Researcher: The target is slow-type myosin binding protein C, and the binder is an antibody Fv. How does the starting design sit?

Target sequence: GSSGSSGTSPPTLLTVDSVTDTTVTMRWRPPDHIGAAGLDGYVLEYCFEGTEDWIVANKDLIDKTKFTITGLPTDAKIFVRVKAVNAAGASEPKYYSQPILVKESGPSSG

Starting design: VH: QVQLQQPGAELVKPGASVKLSCKASGYISIAAAINWVKQRPGQGLEWIGNIFPYVGHPHYNEKFKNKATLTVDTSSSTAYMQLSSLTSDDSAVYYCANSLRYIEYWGQGTLVTVSA VL: DIVMTQAAPSVPVTPGESVSISCRSSKSSVNFRGHNHLYWFLQRPGQSPQLLIYRASNRASGVPDRFSGSGSGTAFTLRISRVEAEDVGVYYCLQNDDNLKTFGAGTKLELK

Modelled complex:
């Protein structure tokens, strides 16, 4: 099937909620299919543009569908992905489609 | 470019712990990682894990998650790997290696000998 | 778990010959950006590993052009033309799959 080792499909609708000069907040929805081992939470990872290794942003599994990555260098570009996790392992990732610039937008909306 | 300095050898007793150091010369990029690799005598290479000194938590090969603990002291530019509950299976050379885009620059390795 | 297979544990060679070393993975090395995250290292006797090839086919800085990599997906080859004495050592492939790095068991290149 389309599920990773966990038997659970990837999270869905991964989007950017907000960006500051040092943070990126991501939002998503749960997997469409949850396998026999269930869903224990999520892992959010990011990768600096120009590098190859993913950095886990959360210390403990995320039990919500929102997470803020902190401590990012201003003006960096990052790729972001999220995985659903259970006792059998992690789902295939859901990727955000574009790199994200770590820079607060000017006051163009409230 | 980046130079990684490791002590040459450590002699330790079974059941003890040892903390291996890997000192980087110069500035480590925020995006770079220090990787740790095990090589038993006459055998191949095994990736243990990595740590991003300034950014994130360590990442481990599942095989080593209960054996190795990776830390960094950014003030001294030194990465550490602690190996716990040592057995003869832990006798090996342990390399640290820097990666930015890929693993490229290696230390000279530390030979750990676990002997009663 | 990913299994990296280097079928030949050793290859005897005469200087000046050309040789090929194979590496197969149980999982495709192609990442979300379409790159083959497959790497080759040489470990000469008594030395630390040295990167030779990154992303399947790109020579690392300072690596002679007699070394070349090819392949994609699950099957890869390192070719060494005109082998020299300094090429003796153990050749390892490595796959980077979502931060998990897995080495092959190595292929030792020996002079006859």
């Amino acid at each position: 099937g389309s599920s990773g080792s966990s038997g659970t499909s990837p999270p869905t609708l991964l989007t950017v909620d907000s960006v500051t000069d040092t943070t990126v907040t991501m939002r998503w929805r749960p997997p469409d299919h949850i396998g026999a081992a269930g869903l224990d939470g999520y892992v959010l990872e990011y990768c600096f543009e120009g590098t190859e290794d993913w950095i886990v942003a959360n210390k403990d599994l995320i039990d919500k569908t929102k997470f803020t990555i902190t401590g990012l260098p201003t003006d960096a570009k990052i790729f972001v992905r999220v995985k659903a996790v259970n006792a059998a392992g992690a789902s295939e990732p859901k990727y955000y489609s574009q790199p994200i610039l770590v820079k607060e937008s000017g006051p163009s909306s409230g | 470019q980046v130079q990684l300095q490791q002590p040459g050898a450590e002699l330790v007793k079974p059941g003890a712990s040892v903390k291996l150091s890997c000192k980087a010369s110069g500035y480590i990029s925020i995006a770079a990682a220090i990787n740790w690799v095990k090589q038993r005598p006459g055998q191949g290479l095994e990736w243990i894990g990595n740590i991003f000194p300034y950014v994130g938590h360590p990442h481990y090969n599942e095989k080593f998650k209960n054996k190795a603990t990776l830390t960094v002291d950014t003030s001294s530019s030194t990465a550490y790997m602690q190996l716990s509950s040592l057995t003869s299976d832990d006798s090996a050379v342990y390399y640290c290696a820097n990666s930015l885009r890929y693993i490229e620059y290696w230390g000279q390795g530390t030979l750990v000998t676990v002997s009663a | 778990d990913i299994v990296m297979t280097q079928a030949a544990p050793s290859v005897p060679v005469t200087p000046g010959e050309s040789v090929s070393i194979s590496c197969r993975s149980s999982k495709s090395s192609v990442n979300f950006r379409g790159h083959n995250h497959l790497y080759w290292f040489l470990q000469r006797p008594g030395q630390s590993p040295q990167l030779l090839i990154y992303r399947a086919s790109n020579r690392a800085s300072g690596v002679p052009d007699r070394f070349s990599g090819s392949g994609s997906g699950t099957a890869f080859t390192l070719r060494i033309s005109r082998v020299e004495a300094e090429d003796v050592g153990v050749y390892y492939c490595l796959q980077n799959d979502d931060n998990l790095k897995t080495f092959g068991a190595g292929t030792k290149l020996e002079l006859k």

Modeller: Every structure and binding change here is a computational prediction, not an experimental observation. H: and L: mark the antibody's heavy and light chains, unprefixed residues are the target's, and numbering runs sequentially along each chain.

The Fv sits over a target loop containing Glu52, Asp53, Trp54 and Ile55. L:Tyr39 and L:Arg55 make polar contacts with Glu52, while L:Lys101 pairs with Asp53 and L:Asp98 with Arg81. L:Phe32 rests against Trp54, Phe79 and Tyr95. The heavy chain reaches Phe48, Asp53, Ile55 and Pro73. This design is our initial reference, meaning the best so far.

Researcher: H:Ala31 in CDR-H1 touches Phe48, and H:Phe52 in CDR-H2 lies against Asp53 and Ile55. Would H:Ala31Leu/H:Phe52Ser be an upgrade?

Modeller: No, a predicted downgrade. The leucine still meets Phe48, but the serine keeps only Ile55. Small, polar serine may cover this surface poorly, though either swap could be responsible.

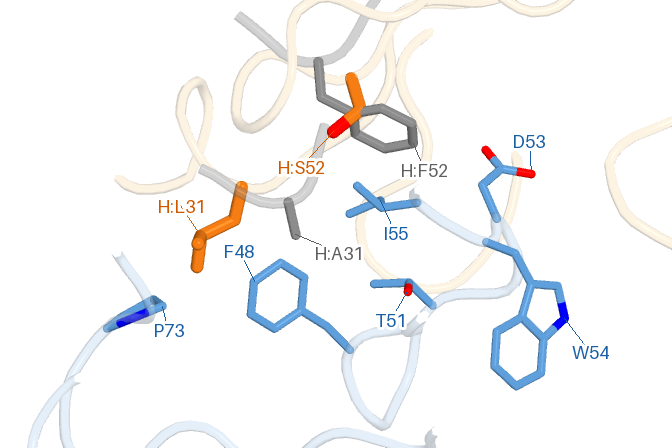
H:Ala31Leu/H:Phe52Ser near Phe48, Asp53, Ile55 and Pro73, with old side chains gray, new ones orange and target residues blue. In every panel, a dashed line is a polar contact in that particular model; the text goes by what most predictions agree on, which may be fewer bonds.

Researcher: H:His57 in CDR-H2 grazes Val56, and H:Arg101 in CDR-H3 skims Gly50, Thr51 and Glu52. Is H:His57Glu/H:Arg101Tyr better, worse or the same?

Modeller: Far worse in the prediction, with no reliable placement on the target. Adding a negative charge and removing a positive one plausibly suits this acidic loop badly.

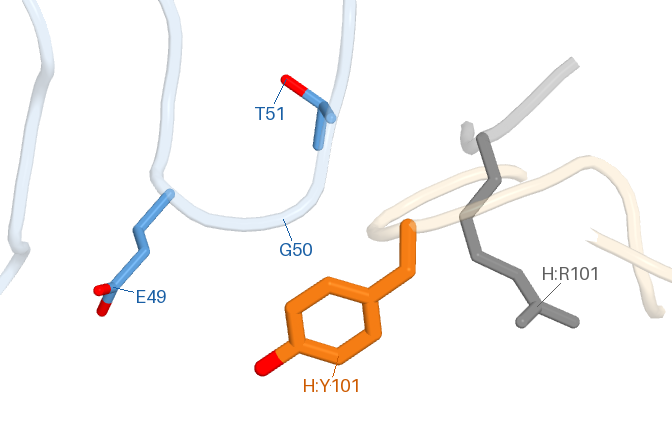
H:Arg101Tyr beside Glu49, Gly50 and Thr51.

Researcher: H:Ser99, also in CDR-H3, only brushes Asp53. Good or bad for binding: H:Ser99Phe/H:Arg101Gly?

Modeller: Bad, the model predicts. The pose is uncertain, so contacts offer no explanation. Phenylalanine might crowd Asp53, and glycine gives up the charge and may loosen the loop.

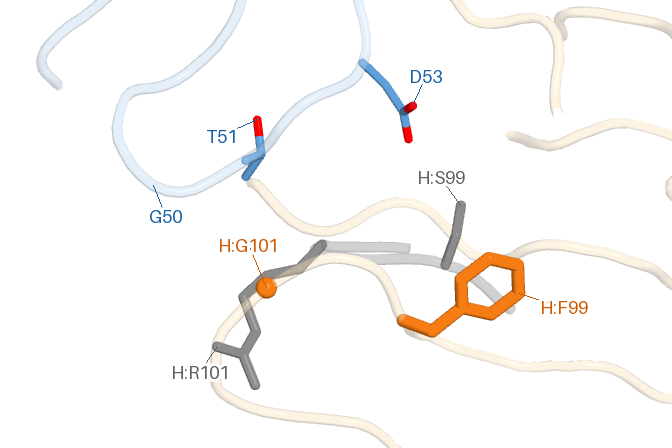
H:Ser99Phe/H:Arg101Gly near Gly50, Thr51 and Asp53.

Researcher: Is binding gained or reduced with H:Phe52Tyr/L:Phe32Gly? The first sits on Asp53 and Ile55, the second, in CDR-L1, on Trp54, Phe79 and Tyr95.

Modeller: Predicted binding is greatly reduced, and no dependable pose emerges. Stripping the ring from that aromatic patch seems a likelier cause than adding a hydroxyl, but the effects aren't separated.

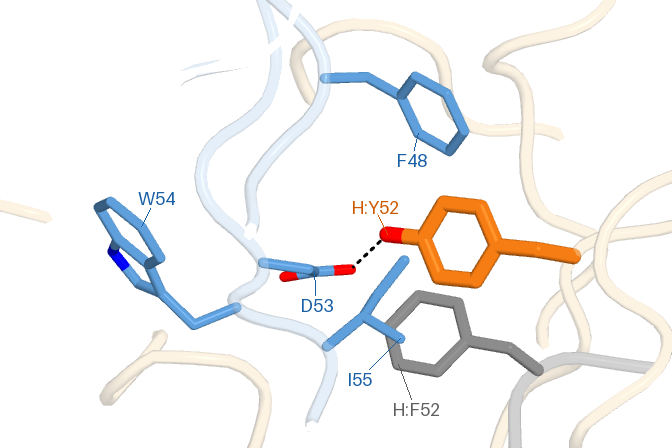
H:Phe52Tyr among Phe48, Asp53, Trp54 and Ile55.

Researcher: H:Leu100 in CDR-H3 hardly reaches Thr51, and H:Phe52 still covers Asp53 and Ile55. Does binding rise after H:Phe52Ile/H:Leu100Tyr?

Modeller: Yes, it is predicted to rise, and this mutant becomes the reference. Isoleucine keeps both contacts, and tyrosine settles against Thr51. H:Asn50 gains a hydrogen bond to Asp53 as L:Asn96 loses its own, while H:Tyr54 reaches Pro73 and H:His57 reaches Ile55. A compact hydrophobic residue may let CDR-H2 seat more closely, while the broader tyrosine extends the interface.

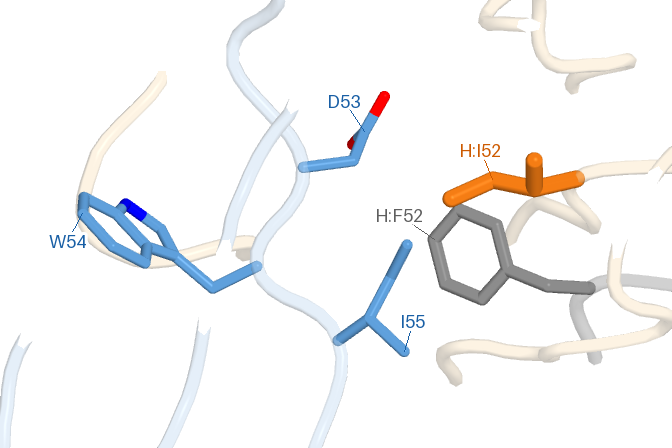
H:Phe52Ile beside Asp53, Trp54 and Ile55.

Researcher: Now H:Arg101 rests on Gly50, and L:Tyr39 in CDR-L1 hydrogen-bonds to Glu52. Suppose we take H:Arg101Phe/L:Tyr39Trp. An upgrade?

Modeller: No, the model expects a downgrade. Phenylalanine keeps Gly50, but tryptophan makes no lasting target contact, and H:Tyr100 leaves Thr51. Glu52 probably prefers the tyrosine hydroxyl, and the lost positive charge may also matter.

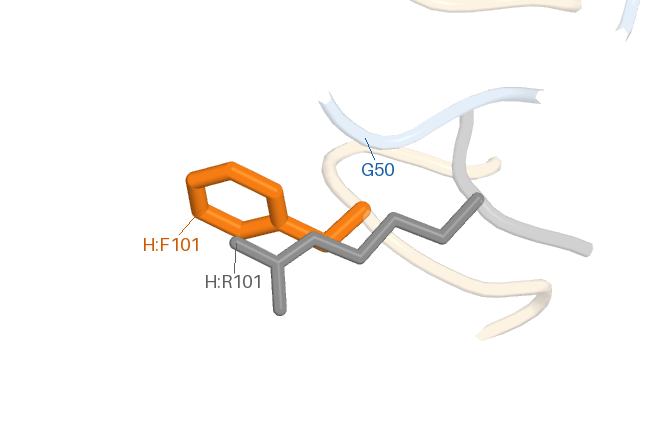
H:Arg101Phe next to Gly50.

Researcher: L:Phe32 spans Trp54, Phe79 and Tyr95, and its neighbour L:Arg33 leans on Phe79. How does L:Phe32Leu/L:Arg33Trp compare with the reference?

Modeller: Its predicted binding is far worse. Leucine holds only Tyr95. Tryptophan keeps Phe79 and hydrogen-bonds to the Ser97 backbone, but H:His57 and H:His59 lose contacts. A ring next door apparently cannot replace one at L:32.

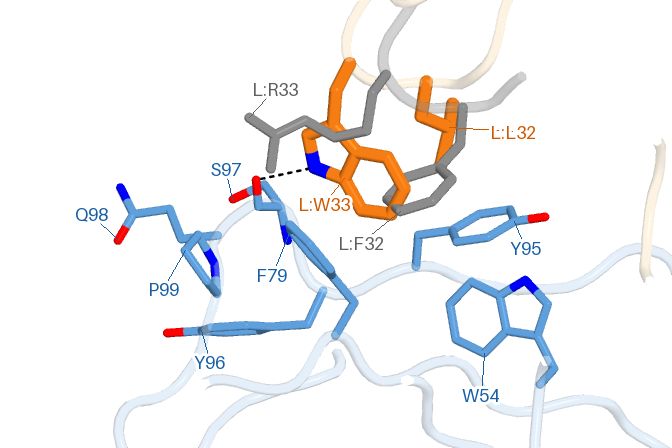
L:Phe32Leu/L:Arg33Trp near Trp54, Phe79, Tyr95 and Ser97.

Researcher: H:His59 in CDR-H2 lies against Asp53 and hydrogen-bonds to the Trp54 backbone, while L:Arg33 touches Phe79. Is H:His59Ser/L:Arg33Asn good or bad?

Modeller: Bad for predicted binding. Neither new residue stays in contact, probably because both are too short. H:His57 also leaves Ile55 and Val56, and new polar bonds to Glu52 don't appear to compensate.

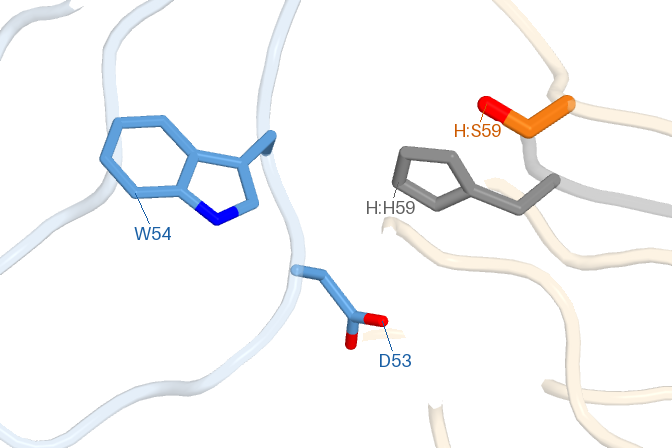
H:His59Ser beside Asp53 and Trp54.

Researcher: L:Asn96 in CDR-L3 now touches and hydrogen-bonds to Glu52, and L:Phe32 sits on its aromatic patch. Is binding gained or reduced with L:Phe32Ile/L:Asn96Ala?

Modeller: Sharply reduced, by the prediction. Isoleucine retains only Tyr95, and alanine lets go of Glu52. Hydrophobicity alone seems insufficient at L:32, although the missing hydrogen bond may share the blame.

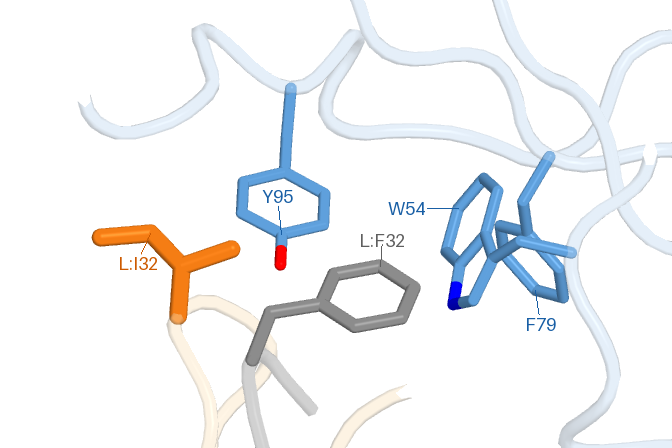
L:Phe32Ile facing Trp54, Phe79 and Tyr95.

Researcher: H:His57 contacts Ile55 and Val56, and L:Lys101 in CDR-L3 forms a salt bridge with Asp53. Does binding rise after H:His57Tyr/L:Lys101Arg?

Modeller: Yes, predicted binding rises, so both swaps enter the reference. Tyrosine keeps those contacts and adds a hydrogen bond to the Val56 backbone, while arginine preserves the salt bridge. The new bond may help, as may arginine's ability to grip both oxygens of a carboxylate.

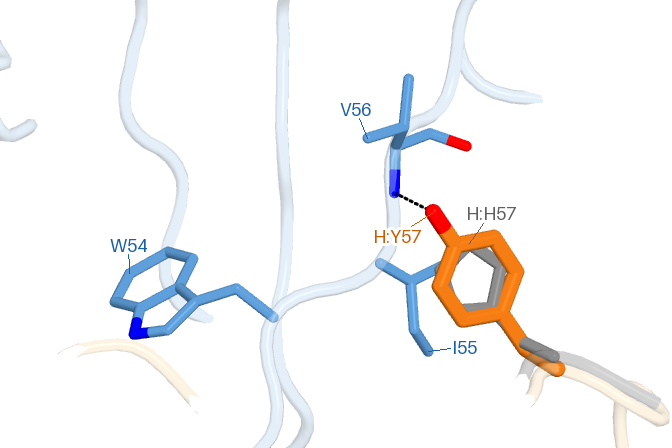
H:His57Tyr alongside Trp54, Ile55 and Val56.

Researcher: H:Tyr57 now holds Ile55 and Val56, whereas L:Lys27 in CDR-L1 has no consistent target contact. Would H:Tyr57His/L:Lys27Tyr be an upgrade?

Modeller: No, a large predicted downgrade. Neither new residue engages the target, and H:His59 loses Asp53, though H:Tyr54 and H:Val55 gain contacts. This supports tyrosine at H:57, but earlier references tolerated histidine, so the light-chain swap may contribute.

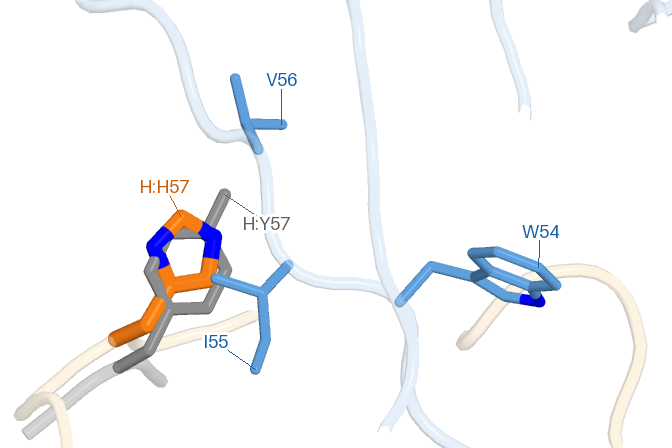
H:Tyr57His near Trp54, Ile55 and Val56.

Researcher: H:Tyr54 in CDR-H2 rests on Pro73, and L:Arg101 pairs with Asp53. Is H:Tyr54His/L:Arg101His better, worse or the same?

Modeller: Much worse, as modelled. H:His54 loses Pro73, L:His101 scarcely reaches Asp53, and L:His37 loses a hydrogen bond to Glu52. Histidine is smaller than either original and mostly uncharged, so it probably replaces neither the packing nor the salt bridge.

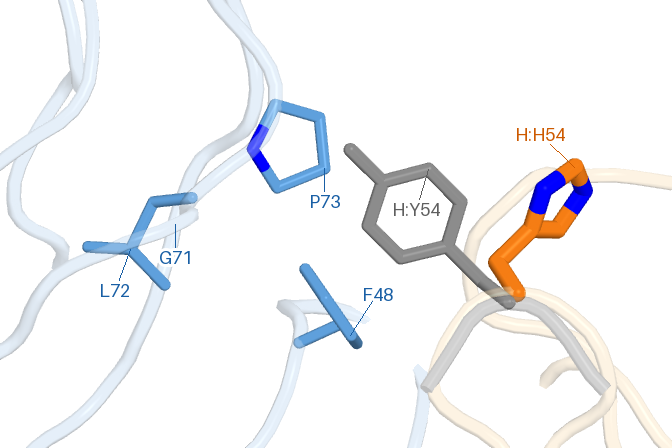
H:Tyr54His near Phe48, Gly71, Leu72 and Pro73.

Researcher: H:Tyr57 bonds to the Val56 backbone, and L:Phe32 covers Trp54, Phe79 and Tyr95. Good or bad: H:Tyr57Phe/L:Phe32Leu?

Modeller: Bad, according to the model. H:Phe57 has no stable contact, suggesting that the hydroxyl helps hold the ring in place. Leucine again keeps only Tyr95, so both swaps plausibly cost something.

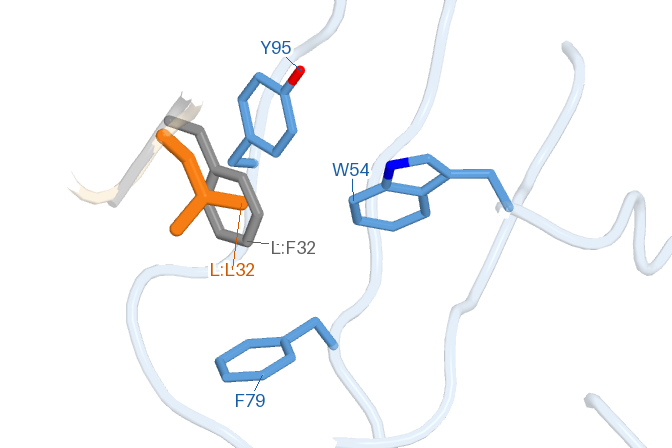
L:Phe32Leu facing Trp54, Phe79 and Tyr95.

Researcher: H:Val55 in CDR-H2 grazes Tyr46 and Ile55. H:Tyr100 now lies over Gly50 and Thr51 and hydrogen-bonds to the Glu49 backbone. Is binding gained or reduced with H:Val55Pro/H:Tyr100Asp?

Modeller: Reduced, in the prediction. Proline makes contact with Ile55, but aspartate only skims Gly50 and Thr51, and H:Tyr57 loses its bond to Val56. A short acidic side chain probably fits this acidic loop poorly, and proline may reshape CDR-H2.

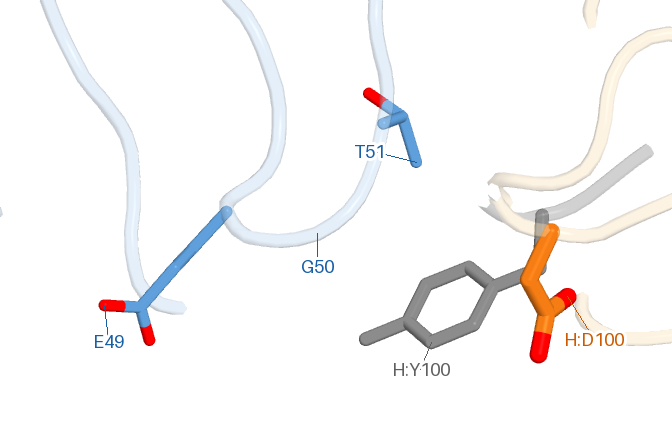
H:Tyr100Asp beside Glu49, Gly50 and Thr51.

Researcher: H:Ala31 touches Phe48, while H:Pro58 in CDR-H2 makes no regular target contact. Does binding rise after H:Ala31Leu/H:Pro58Thr?

Modeller: Yes, it rises greatly in the prediction, making this the reference. Leucine spans Phe48 and Pro73, while H:Ile30 leaves Pro73. Hydrogen bonds appear from H:Tyr54 to the Gly71 backbone, between the H:Arg101 and Gly50 backbones, and from H:Tyr102 to Glu52, though L:His37 loses its bond to Glu52.

Leucine probably fills the hydrophobic patch better. Threonine stays off the target but might relax CDR-H2. Since the same leucine fared worse alongside H:Phe52Ser, it can't take sole credit.

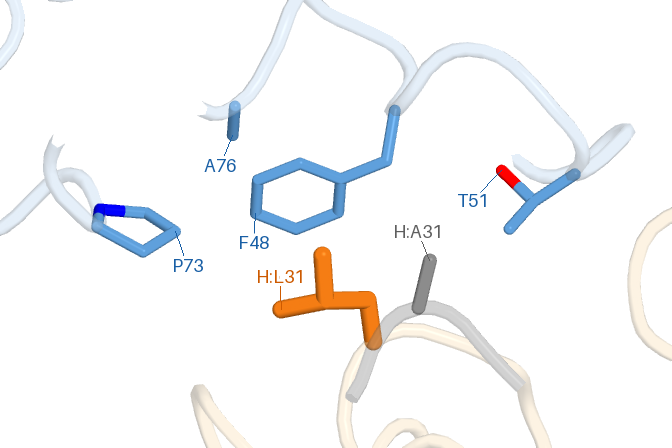
H:Ala31Leu near Phe48, Thr51, Pro73 and Ala76.

Researcher: L:Phe32 still sits on Trp54, Phe79 and Tyr95, and L:Arg101 on Asp53. Would L:Phe32Asn/L:Arg101Ala be an upgrade?

Modeller: No, a steep predicted downgrade, with no trustworthy pose. Removing the aromatic ring and the positive charge together probably leaves the light chain poorly anchored.

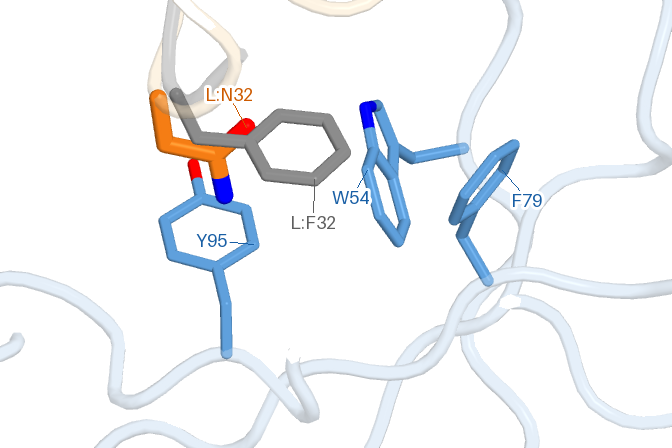
L:Phe32Asn, overlaid on the earlier design's pose, near Trp54, Phe79 and Tyr95.

Researcher: Which design is best overall?

Modeller: The one carrying H:Ala31Leu/H:Phe52Ile/H:His57Tyr/H:Pro58Thr/H:Leu100Tyr/L:Lys101Arg. It is predicted to bind far better than the start, with a confidently modelled interface.

Final design: VH: QVQLQQPGAELVKPGASVKLSCKASGYISILAAINWVKQRPGQGLEWIGNIIPYVGYTHYNEKFKNKATLTVDTSSSTAYMQLSSLTSDDSAVYYCANSYRYIEYWGQGTLVTVSA VL: DIVMTQAAPSVPVTPGESVSISCRSSKSSVNFRGHNHLYWFLQRPGQSPQLLIYRASNRASGVPDRFSGSGSGTAFTLRISRVEAEDVGVYYCLQNDDNLRTFGAGTKLELK

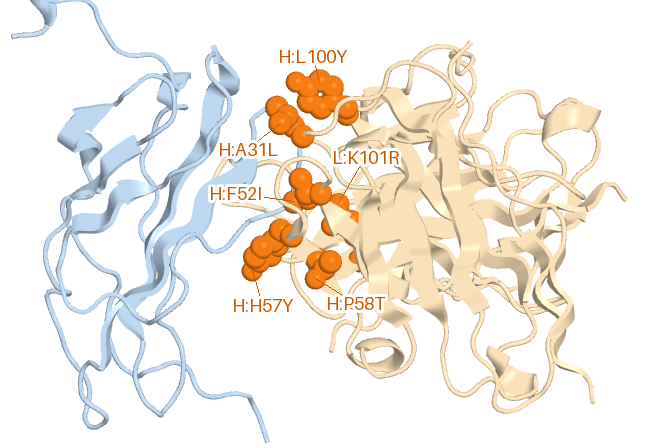
The whole final complex, with the target pale blue, the binder pale orange and side chains that differ from the start as orange spheres.

Researcher: What does this target want from a binder?

Modeller: The swaps all come in pairs, so individual preferences are inferences. The predictions favor phenylalanine at L:32 across Trp54, Phe79 and Tyr95, since every mutant replacing it fares worse. They favor leucine at H:31 against Phe48 and Pro73, accompanied by threonine at H:58, and isoleucine at H:52 against Ile55. Tyrosines suit H:54, H:57 and H:100, where rings can lie along the surface and hydroxyls can reach the target's backbone.

The acidic loop appears to want positive and hydrogen-bonding partners: arginine at L:101 and H:Asn50 for Asp53, L:Tyr39 and H:Tyr102 for Glu52, and H:Arg101 beside Gly50. H:His59 and L:Asn96 supply bonds to its backbone.

The predictions argue against adding acidic residues near that loop, removing either of those arginines, shortening side chains that already reach the target, or trading the L:32 ring for an aliphatic or small residue.